The target is citrate lyase holo-[acyl-carrier protein] synthase from Desulfosporinus-group bacteria of the genus Desulfosporosinus.

Target sequence: MMKECTADELLAAREQRAVLIEQLLKRYNTPLLGMRVNYPGLKKTNTITVAMINEMSPVICTILSDKVRETLFTQGADGPAFYVAVDEGVWALKTLAIKIEEGHSLGRCLDLDVYNRSGSSISRQELGFSKRKCYLCEDYAHHCVRARRHSESEVIEYIEERFRKYR

Starting nanobody, numbered sequentially along the chain: QVQLVESGGALVQPGGSLRLSCAASGFTLMFYPMYWYRQAPGKEREWVAYINNAGTRTSYEDSVKGRFTISRDDARNTVYLQMNSLKPEDTAVYYCAKLTVGLDGWLPDSWGQGTQVTVSS

Predicted starting complex, target first:
């Protein structure tokens, strides 16, 4: 034993996050905002992603203010994440998420997903926004990923530098 | 930054009651779940109680279920632990915590000095 977390919080972090998210959606009848770091590769839990979730969660909550219902921090194979049930319309929340992704200095490094009350995610295209742009060039992110135009280390270096400048 | 200040610990007889308080500053309490931990002499810190940010869900370590109650007053930025039917094995320093994500799970954001609870005749 080398950690100071409780069995209950460890269970919350290791339990299937889908079950907890489903409970959140049922309890509040609201959409859900999820935040993860858009970090490449298999080692998604690392000092950068952990720090970004911890630094950005209070930012998100402050922007949402009194619309915050319930918060949930999770950790699993796909890295640390922050979820919040939000007393807002799903489309307004998705618009806000996109504005944060595009406007905040760390926004390009984050995935701010919005889930409707049934648990389905809402795409940028459903609101008429363009697809997400690549970190490193002017092309769309999914084109760069499929073509493998940028190495994993190049993307990691971009994220690390951006976080270093933010701090 | 984040500060958590525990108070209300005392010397009490077995069967007695205490109410601990945790004053929070440096963050907006209503956004976060909050926790109580305790550390008995010579032992590792252990989780005691949990309350979600909304105050609608609580959970407790088995040995304190039915005796301890966690609550929150977000307007006063304060978390409470009501401890009833105290036993000698409840003797410990009690800490409240706001957890953050760590590399190997959840970590307390910081620890204060805690508040000493001693249960003895």
């Amino acid at each position: 034993m080398m950690k100071e977390c409780t069995a209950d919080e460890l269970l919350a972090a290791r339990e299937q996050r889908a079950v907890l998210i489903e409970q959140l959606l049922k309890r509040y009848n609201t959409p859900l905002l999820g935040m993860r770091v858009n970090y490449p590769g298999l080692k998604k839990t690392n000092t950068i992603t952990v720090a970004m979730i911890n630094e950005m969660s209070p930012v998100i909550c402050t922007i949402l203010s009194d619309k915050v219902r319930e918060t949930l921090f999770t950790q699993g194979a796909d890295g640390p994440a922050f979820y919040v049930a939000v007393d807002e319309g799903v489309w307004a929340l998705k618009t806000l998420a996109i504005k944060i992704e595009e406007g905040h200095s760390l926004g390009r490094c984050l995935d701010l997903d919005v889930y409707n009350r049934s648990g389905s995610s809402i795409s940028r295209q459903e609101l008429g926004f363009s697809k997400r742009k690549c970190y490193l060039c002017e092309d769309y992110a999914h084109h760069c990923v499929r073509a493998r135009r940028h190495s994993e280390s190049e993307v990691i270096e971009y994220i690390e530098e951006r976080f270093r400048k933010y701090r | 930054q984040v500060q958590l200040v525990e108070s209300g610990g005392a010397l009490v007889q077995p069967g007695g009651s205490l109410r601990l308080s945790c004053a929070a500053s440096g963050f907006t309490l209503m956004f976060y779940p909050m926790y109580w931990y305790r550390q008995a002499p010579g032992k590792e810190r252990e989780w005691v109680a949990y309350i979600n940010n909304a105050g609608t869900r609580t959970s407790y370590e088995d040995s304190v279920k039915g005796r301890f109650t966690i609550s929150r007053d977000d307007a006063r930025n304060t978390v409470y632990l009501q401890m009833n039917s105290l036993k000698p094995e409840d003797t410990a320093v009690y800490y409240c915590a706001k957890l953050t994500v760590g590399l190997d799970g959840w970590l307390p954001d910081s620890w204060g000095q805690g508040t000493q609870v001693t249960v003895s005749s």

All structures and binding outcomes here are computed predictions, not measurements.

The first variant combines G102→D and L103→T in the binder's CDR3. Both original residues hydrogen-bond through their backbones to target Q75, and L103 rests against target N46 and T47. The predicted effect is to reduce binding sharply from the starting design, which remains the running best. No reliable bound pose emerges, and either the added charge or the lost hydrophobic surface could be responsible.

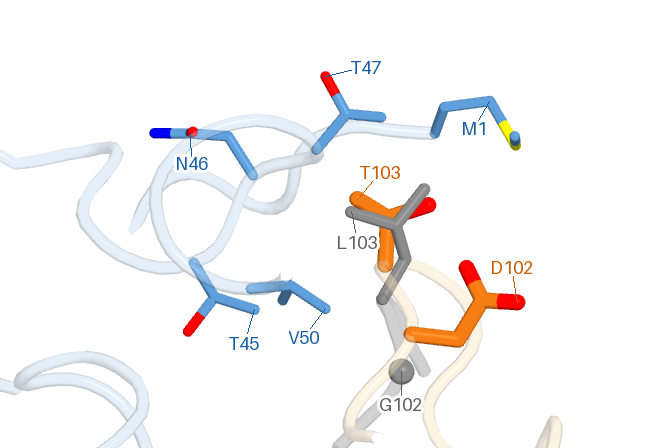
G102→D and L103→T near target N46, T47 and V50, with old side chains gray, new ones orange and target residues blue. Here and below, any dashes link polar atoms that lie close in one sampled model; the text counts only contacts that most of the models share.

V101→A shortens a CDR3 residue that contacts target V50 and F73 and makes a backbone hydrogen bond to target N54. Carrying it, the binder is predicted to bind better, and it becomes the running best. Alanine keeps only the hydrogen bond, but binder R57, L99 and W106 gain contacts with target R27, F73 and I53, respectively. A smaller side chain may let the surrounding loops settle closer.

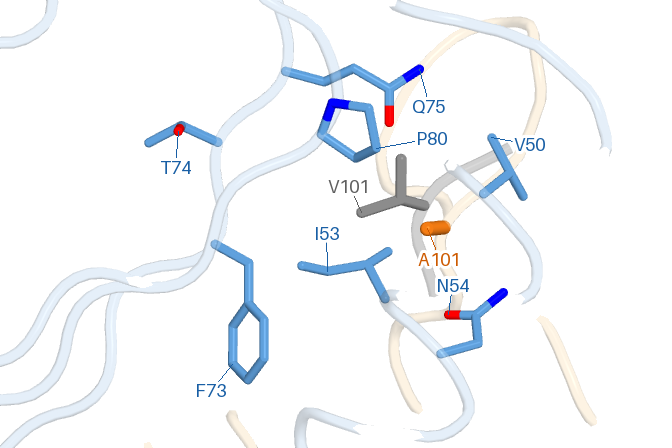
V101→A beside target V50, N54 and F73.

Y32→M replaces a CDR1 ring that lies against target F73. In this variant, modelled recognition of the target is far poorer than in the running best. Methionine still reaches F73, which suggests that a flexible chain cannot substitute for a flat aromatic partner.

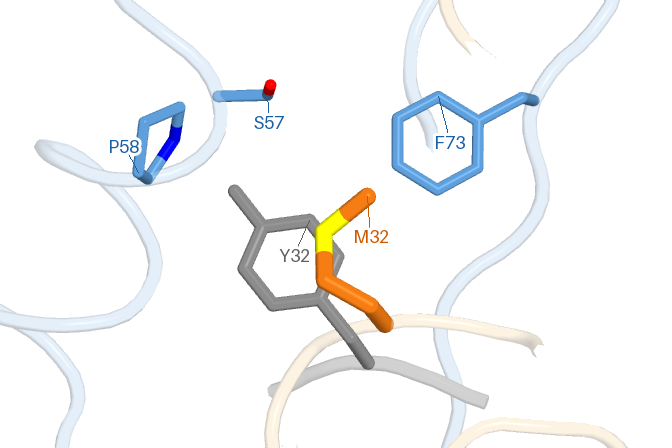
Y32→M beside target S57, P58 and F73.

F31→L alters the neighboring CDR1 residue, which nestles against target C61, T62 and V68 while its backbone bonds to target T71. The mutation greatly reduces predicted binding relative to the running best. The binder cannot be placed with confidence, perhaps because leucine fills this patch less completely.

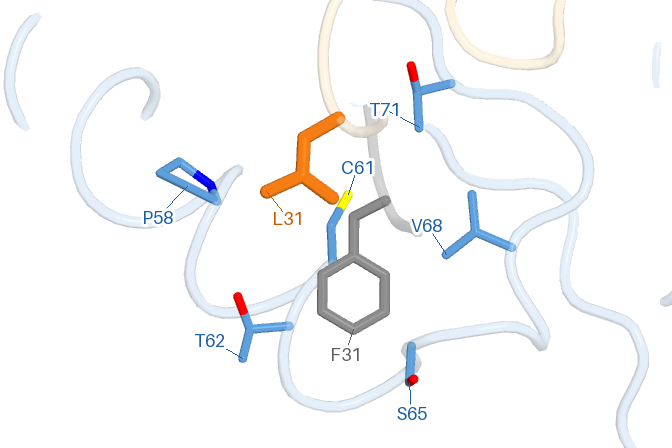
F31→L among target C61, T62, V68 and T71.

P33→Y in CDR1 comes together with T56→F in CDR2. The proline contacts target F73, while the threonine only grazes target R27, Y28 and E70. With both mutations, the binder is expected to be severely impaired against the running best. There is no dependable pose, and either new ring might crowd the interface.

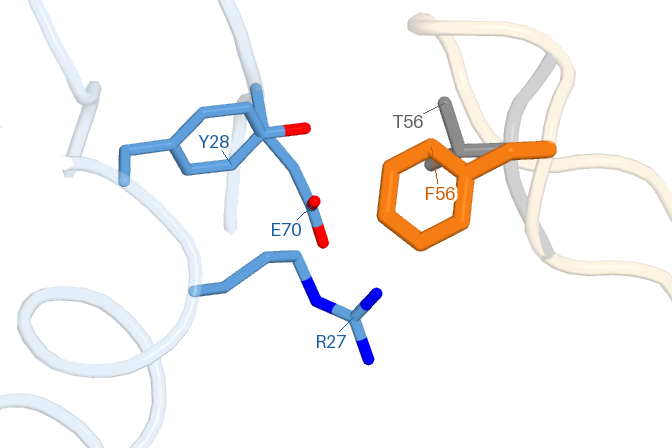
T56→F near target R27, Y28 and E70, laid onto the earlier design's pose.

N53→Y changes a CDR2 residue that sits against target E70 and T71 and hydrogen-bonds to the R69 and T71 backbones and the T71 side chain. Predicted recognition falls far below that of the running best. No convincing complex forms, plausibly because tyrosine cannot reproduce the short-range bonds of a compact amide.

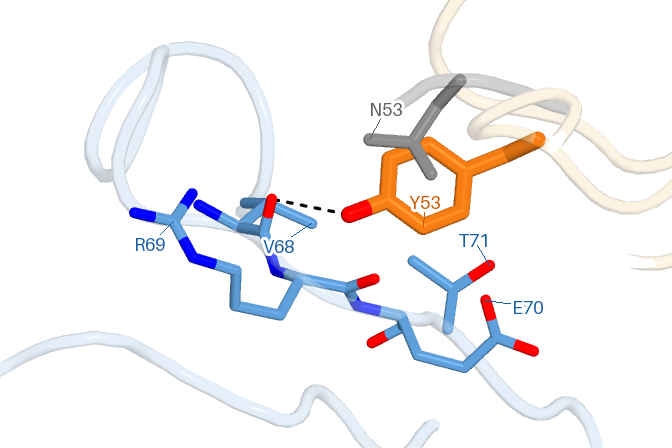
N53→Y beside target R69, E70 and T71.

G105→E adds an acidic side chain where CDR3 just brushes target Q75. The computed effect is a large loss of binding from the running best. The pose is uncertain, but the loop may need glycine's small size or backbone freedom.

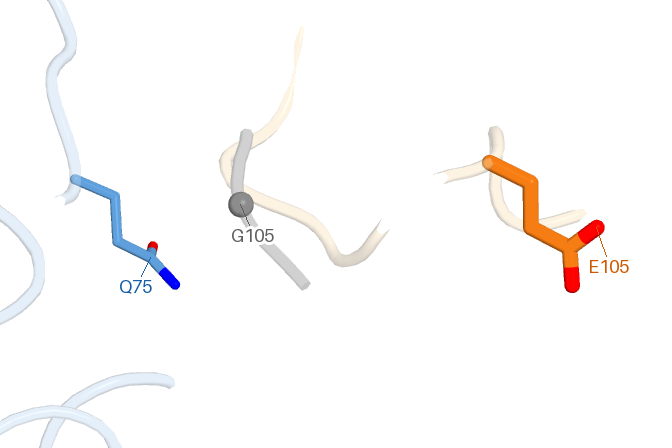
G105→E near target Q75, laid onto the earlier design's pose.

A101→T and W106→K both alter CDR3. The alanine's backbone bonds to target N54, while the tryptophan spreads across target I53, F73, T74 and Q75 and bonds to the T74 backbone. Carrying the pair, the binder is predicted to be much weaker than the running best. It finds no reliable pose. Losing the ring and restoring a branched residue at 101 could each contribute.

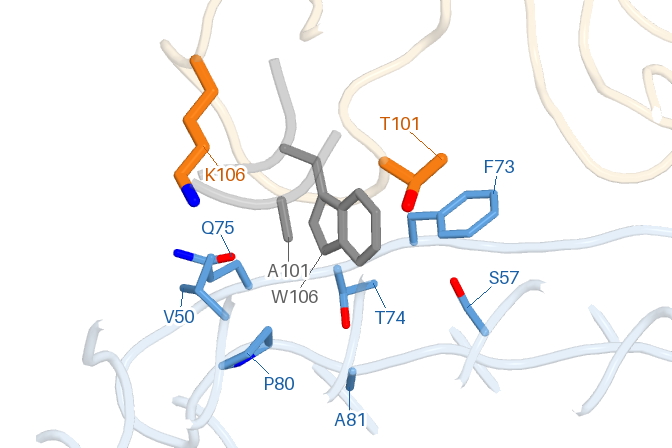
A101→T and W106→K near target V50, F73 and T74, laid onto the earlier design's pose.

W106→E changes only that tryptophan, with its contacts to target I53 and F73 through Q75. Modelled recognition is far poorer than in the running best. Again no pose is trustworthy, and a carboxylate is probably ill suited to this partly hydrophobic surface.

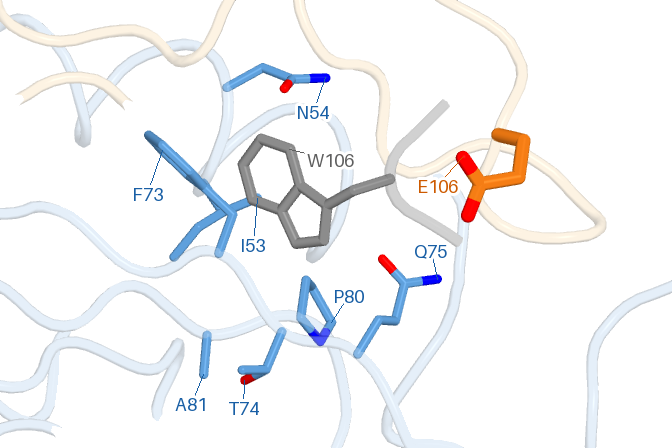
W106→E near target I53, F73, T74 and Q75, laid onto the earlier design's pose.

G102→T and L103→I revisit the binder glycine that bonds to target Q75 and the leucine that meets target N46 and T47. Together they improve predicted binding and join V101→A in the running best. T102 keeps the backbone bond, and I103 adds target M1 to the leucine's contacts. Binder T100 now bonds to target N54 and binder A101 reaches target V50, although binder L99 leaves target F73. The two β-branched residues may shape the loop favorably, but neither can be credited alone.

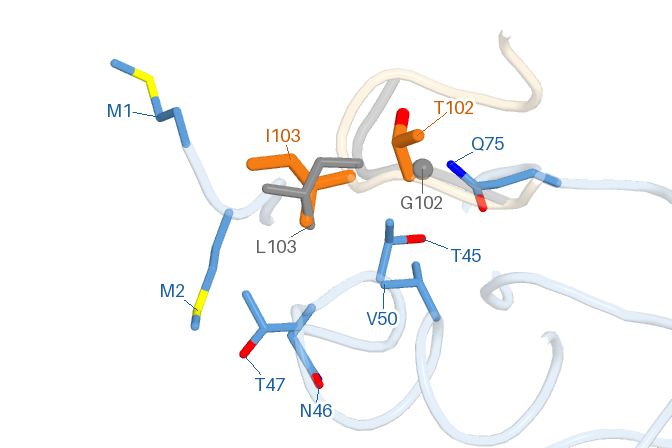
G102→T and L103→I near target M1, N46, T47 and Q75.

T56→V swaps a hydroxyl for a methyl on a binder residue that lightly touches target Y28 and E70. With it, the binder is expected to bind far less well than the running best. Valine skims target R27 and Y28, the pose shifts, and binder N53 loses its bond to the target R69 backbone. Threonine may help position CDR2 despite making little direct contact.

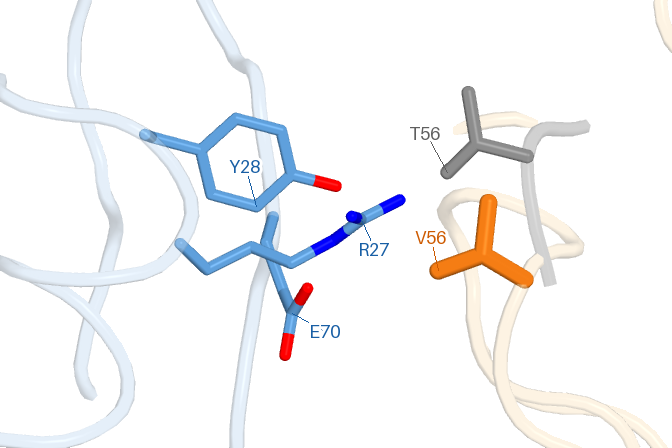
T56→V beside target R27, Y28 and E70.

M30→R replaces a CDR1 methionine in marginal contact with target S65. In this variant, predicted recognition improves over the running best, and the mutation is carried forward. Arginine hydrogen-bonds to the S65 backbone, probably turning a loose contact into a specific polar one.

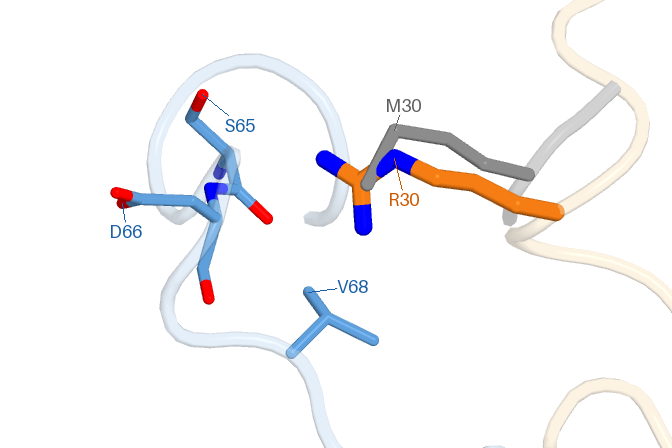
M30→R near target S65, D66 and V68.

W106→T is paired with L107→Y in CDR3. The tryptophan covers target I53 and F73 through Q75, whereas the leucine has no consistent target partner. The pair reduces computed binding relative to the running best. T106 retains only the F73 and T74 packing, and Y107 finds no steady contact. Binder P33 and A101 also lose touch with target F73 and V50, respectively. The smaller footprint at 106 is a likely cause, though the mutations are not separated.

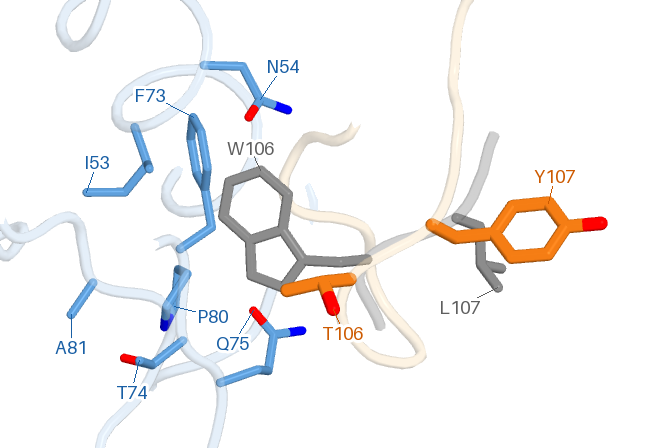
W106→T and L107→Y with target I53, F73, T74 and Q75.

F31→L is now made in the current running best, where the ring still meets target C61, T62 and V68. Carrying it, the binder is heavily impaired in predicted binding. Leucine keeps C61, V68 and the backbone bond to target T71 but loses T62, while binder T100 gains packing against target N54. Both tests of this mutation suggest that the patch needs the ring's breadth.

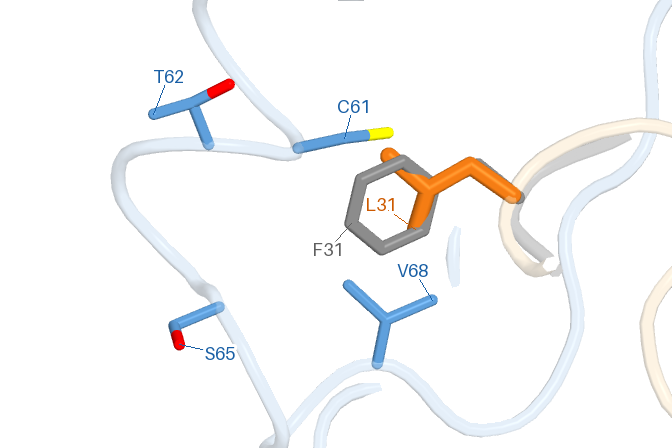
F31→L among target C61, T62, S65 and V68.

T56→E and T102→Y replace two binder threonines, the first grazing target Y28 and the second bonded through its backbone to target Q75. Modelled recognition is much poorer than in the running best. E56 rests on Y28 and hydrogen-bonds to it, Y102 keeps its backbone bond, and binder I103 gains one to Q75, while binder W106 loses its Q75 contact. These changes do not readily explain so large a loss.

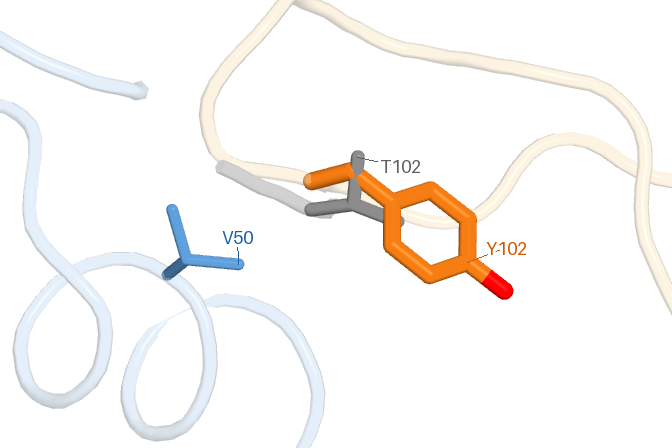
T102→Y near target V50.

T102→W changes only the binder threonine whose backbone bonds to target Q75. Its predicted effect is a steep drop in binding from the running best. That bond survives, but binder W106 loses both target I53 and its bond to the target T74 backbone. Bulk at 102 probably disturbs the seating of CDR3.

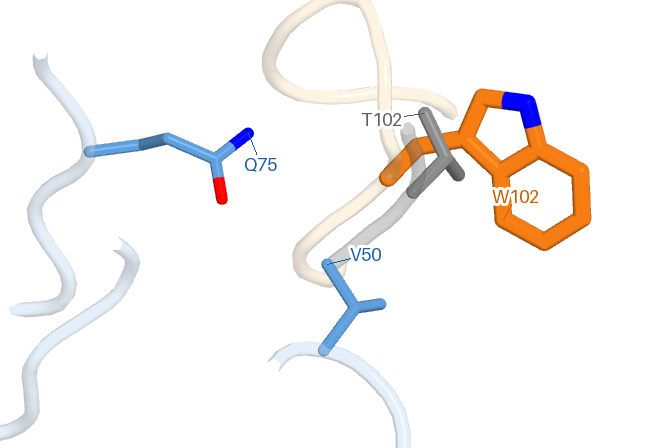
T102→W near target V50 and Q75.

G105→K puts a positive charge on the binder position that skims target Q75. With it, the binder is expected to be far weaker than the running best. Lysine also makes little contact, and binder I103 gains a backbone bond to Q75, so contacts do not explain the loss. Since both charges fare badly here, size or loop geometry is the likelier cause.

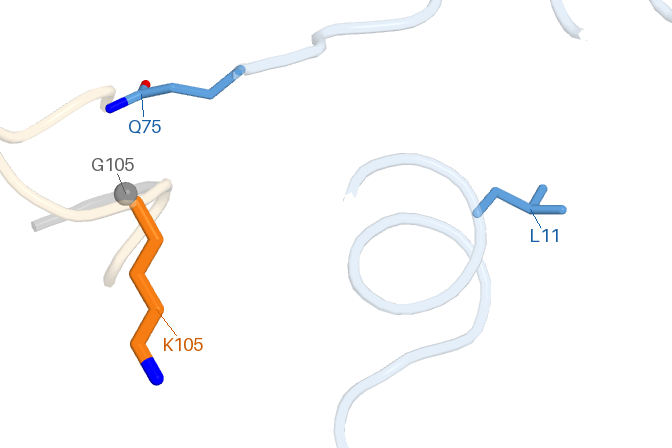
G105→K near target L11 and Q75.

The best design overall carries M30→R, V101→A, G102→T and L103→I, and is predicted to bind far better than the start, with a confidently modelled interface.

Its sequence is: QVQLVESGGALVQPGGSLRLSCAASGFTLRFYPMYWYRQAPGKEREWVAYINNAGTRTSYEDSVKGRFTISRDDARNTVYLQMNSLKPEDTAVYYCAKLTATIDGWLPDSWGQGTQVTVSS

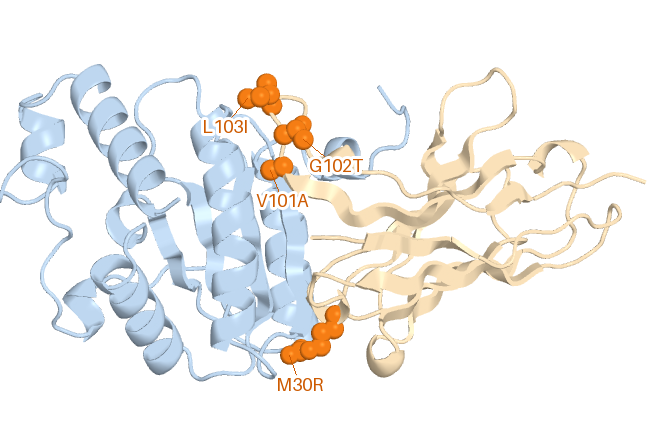
The whole final complex, with the target pale blue, the binder pale orange and side chains that differ from the start as orange spheres.

Against this target, the predictions favor aromatic packing supported by well-placed hydrogen bonds. In CDR1, they favor phenylalanine at 31 against target C61, T62 and V68, tyrosine at 32 and proline at 33 against target F73, and arginine at 30 reaching the target S65 backbone. In CDR2, they favor compact polar residues, with N52 and N53 bonding to the target strand from R69 to T71 and threonine retained at 56.

In CDR3, the preferred arrangement has T100 and a small alanine at 101 beside target N54, the T102 and I103 pair meeting target Q75, N46 and T47, glycine at 105, and tryptophan at 106 across target I53 and F73 through Q75. The predictions disfavor replacing the binder's aromatic rings at 31, 32 and 106, adding bulk at 53 or 102, making 56 hydrophobic, and placing charge at 105 or 106.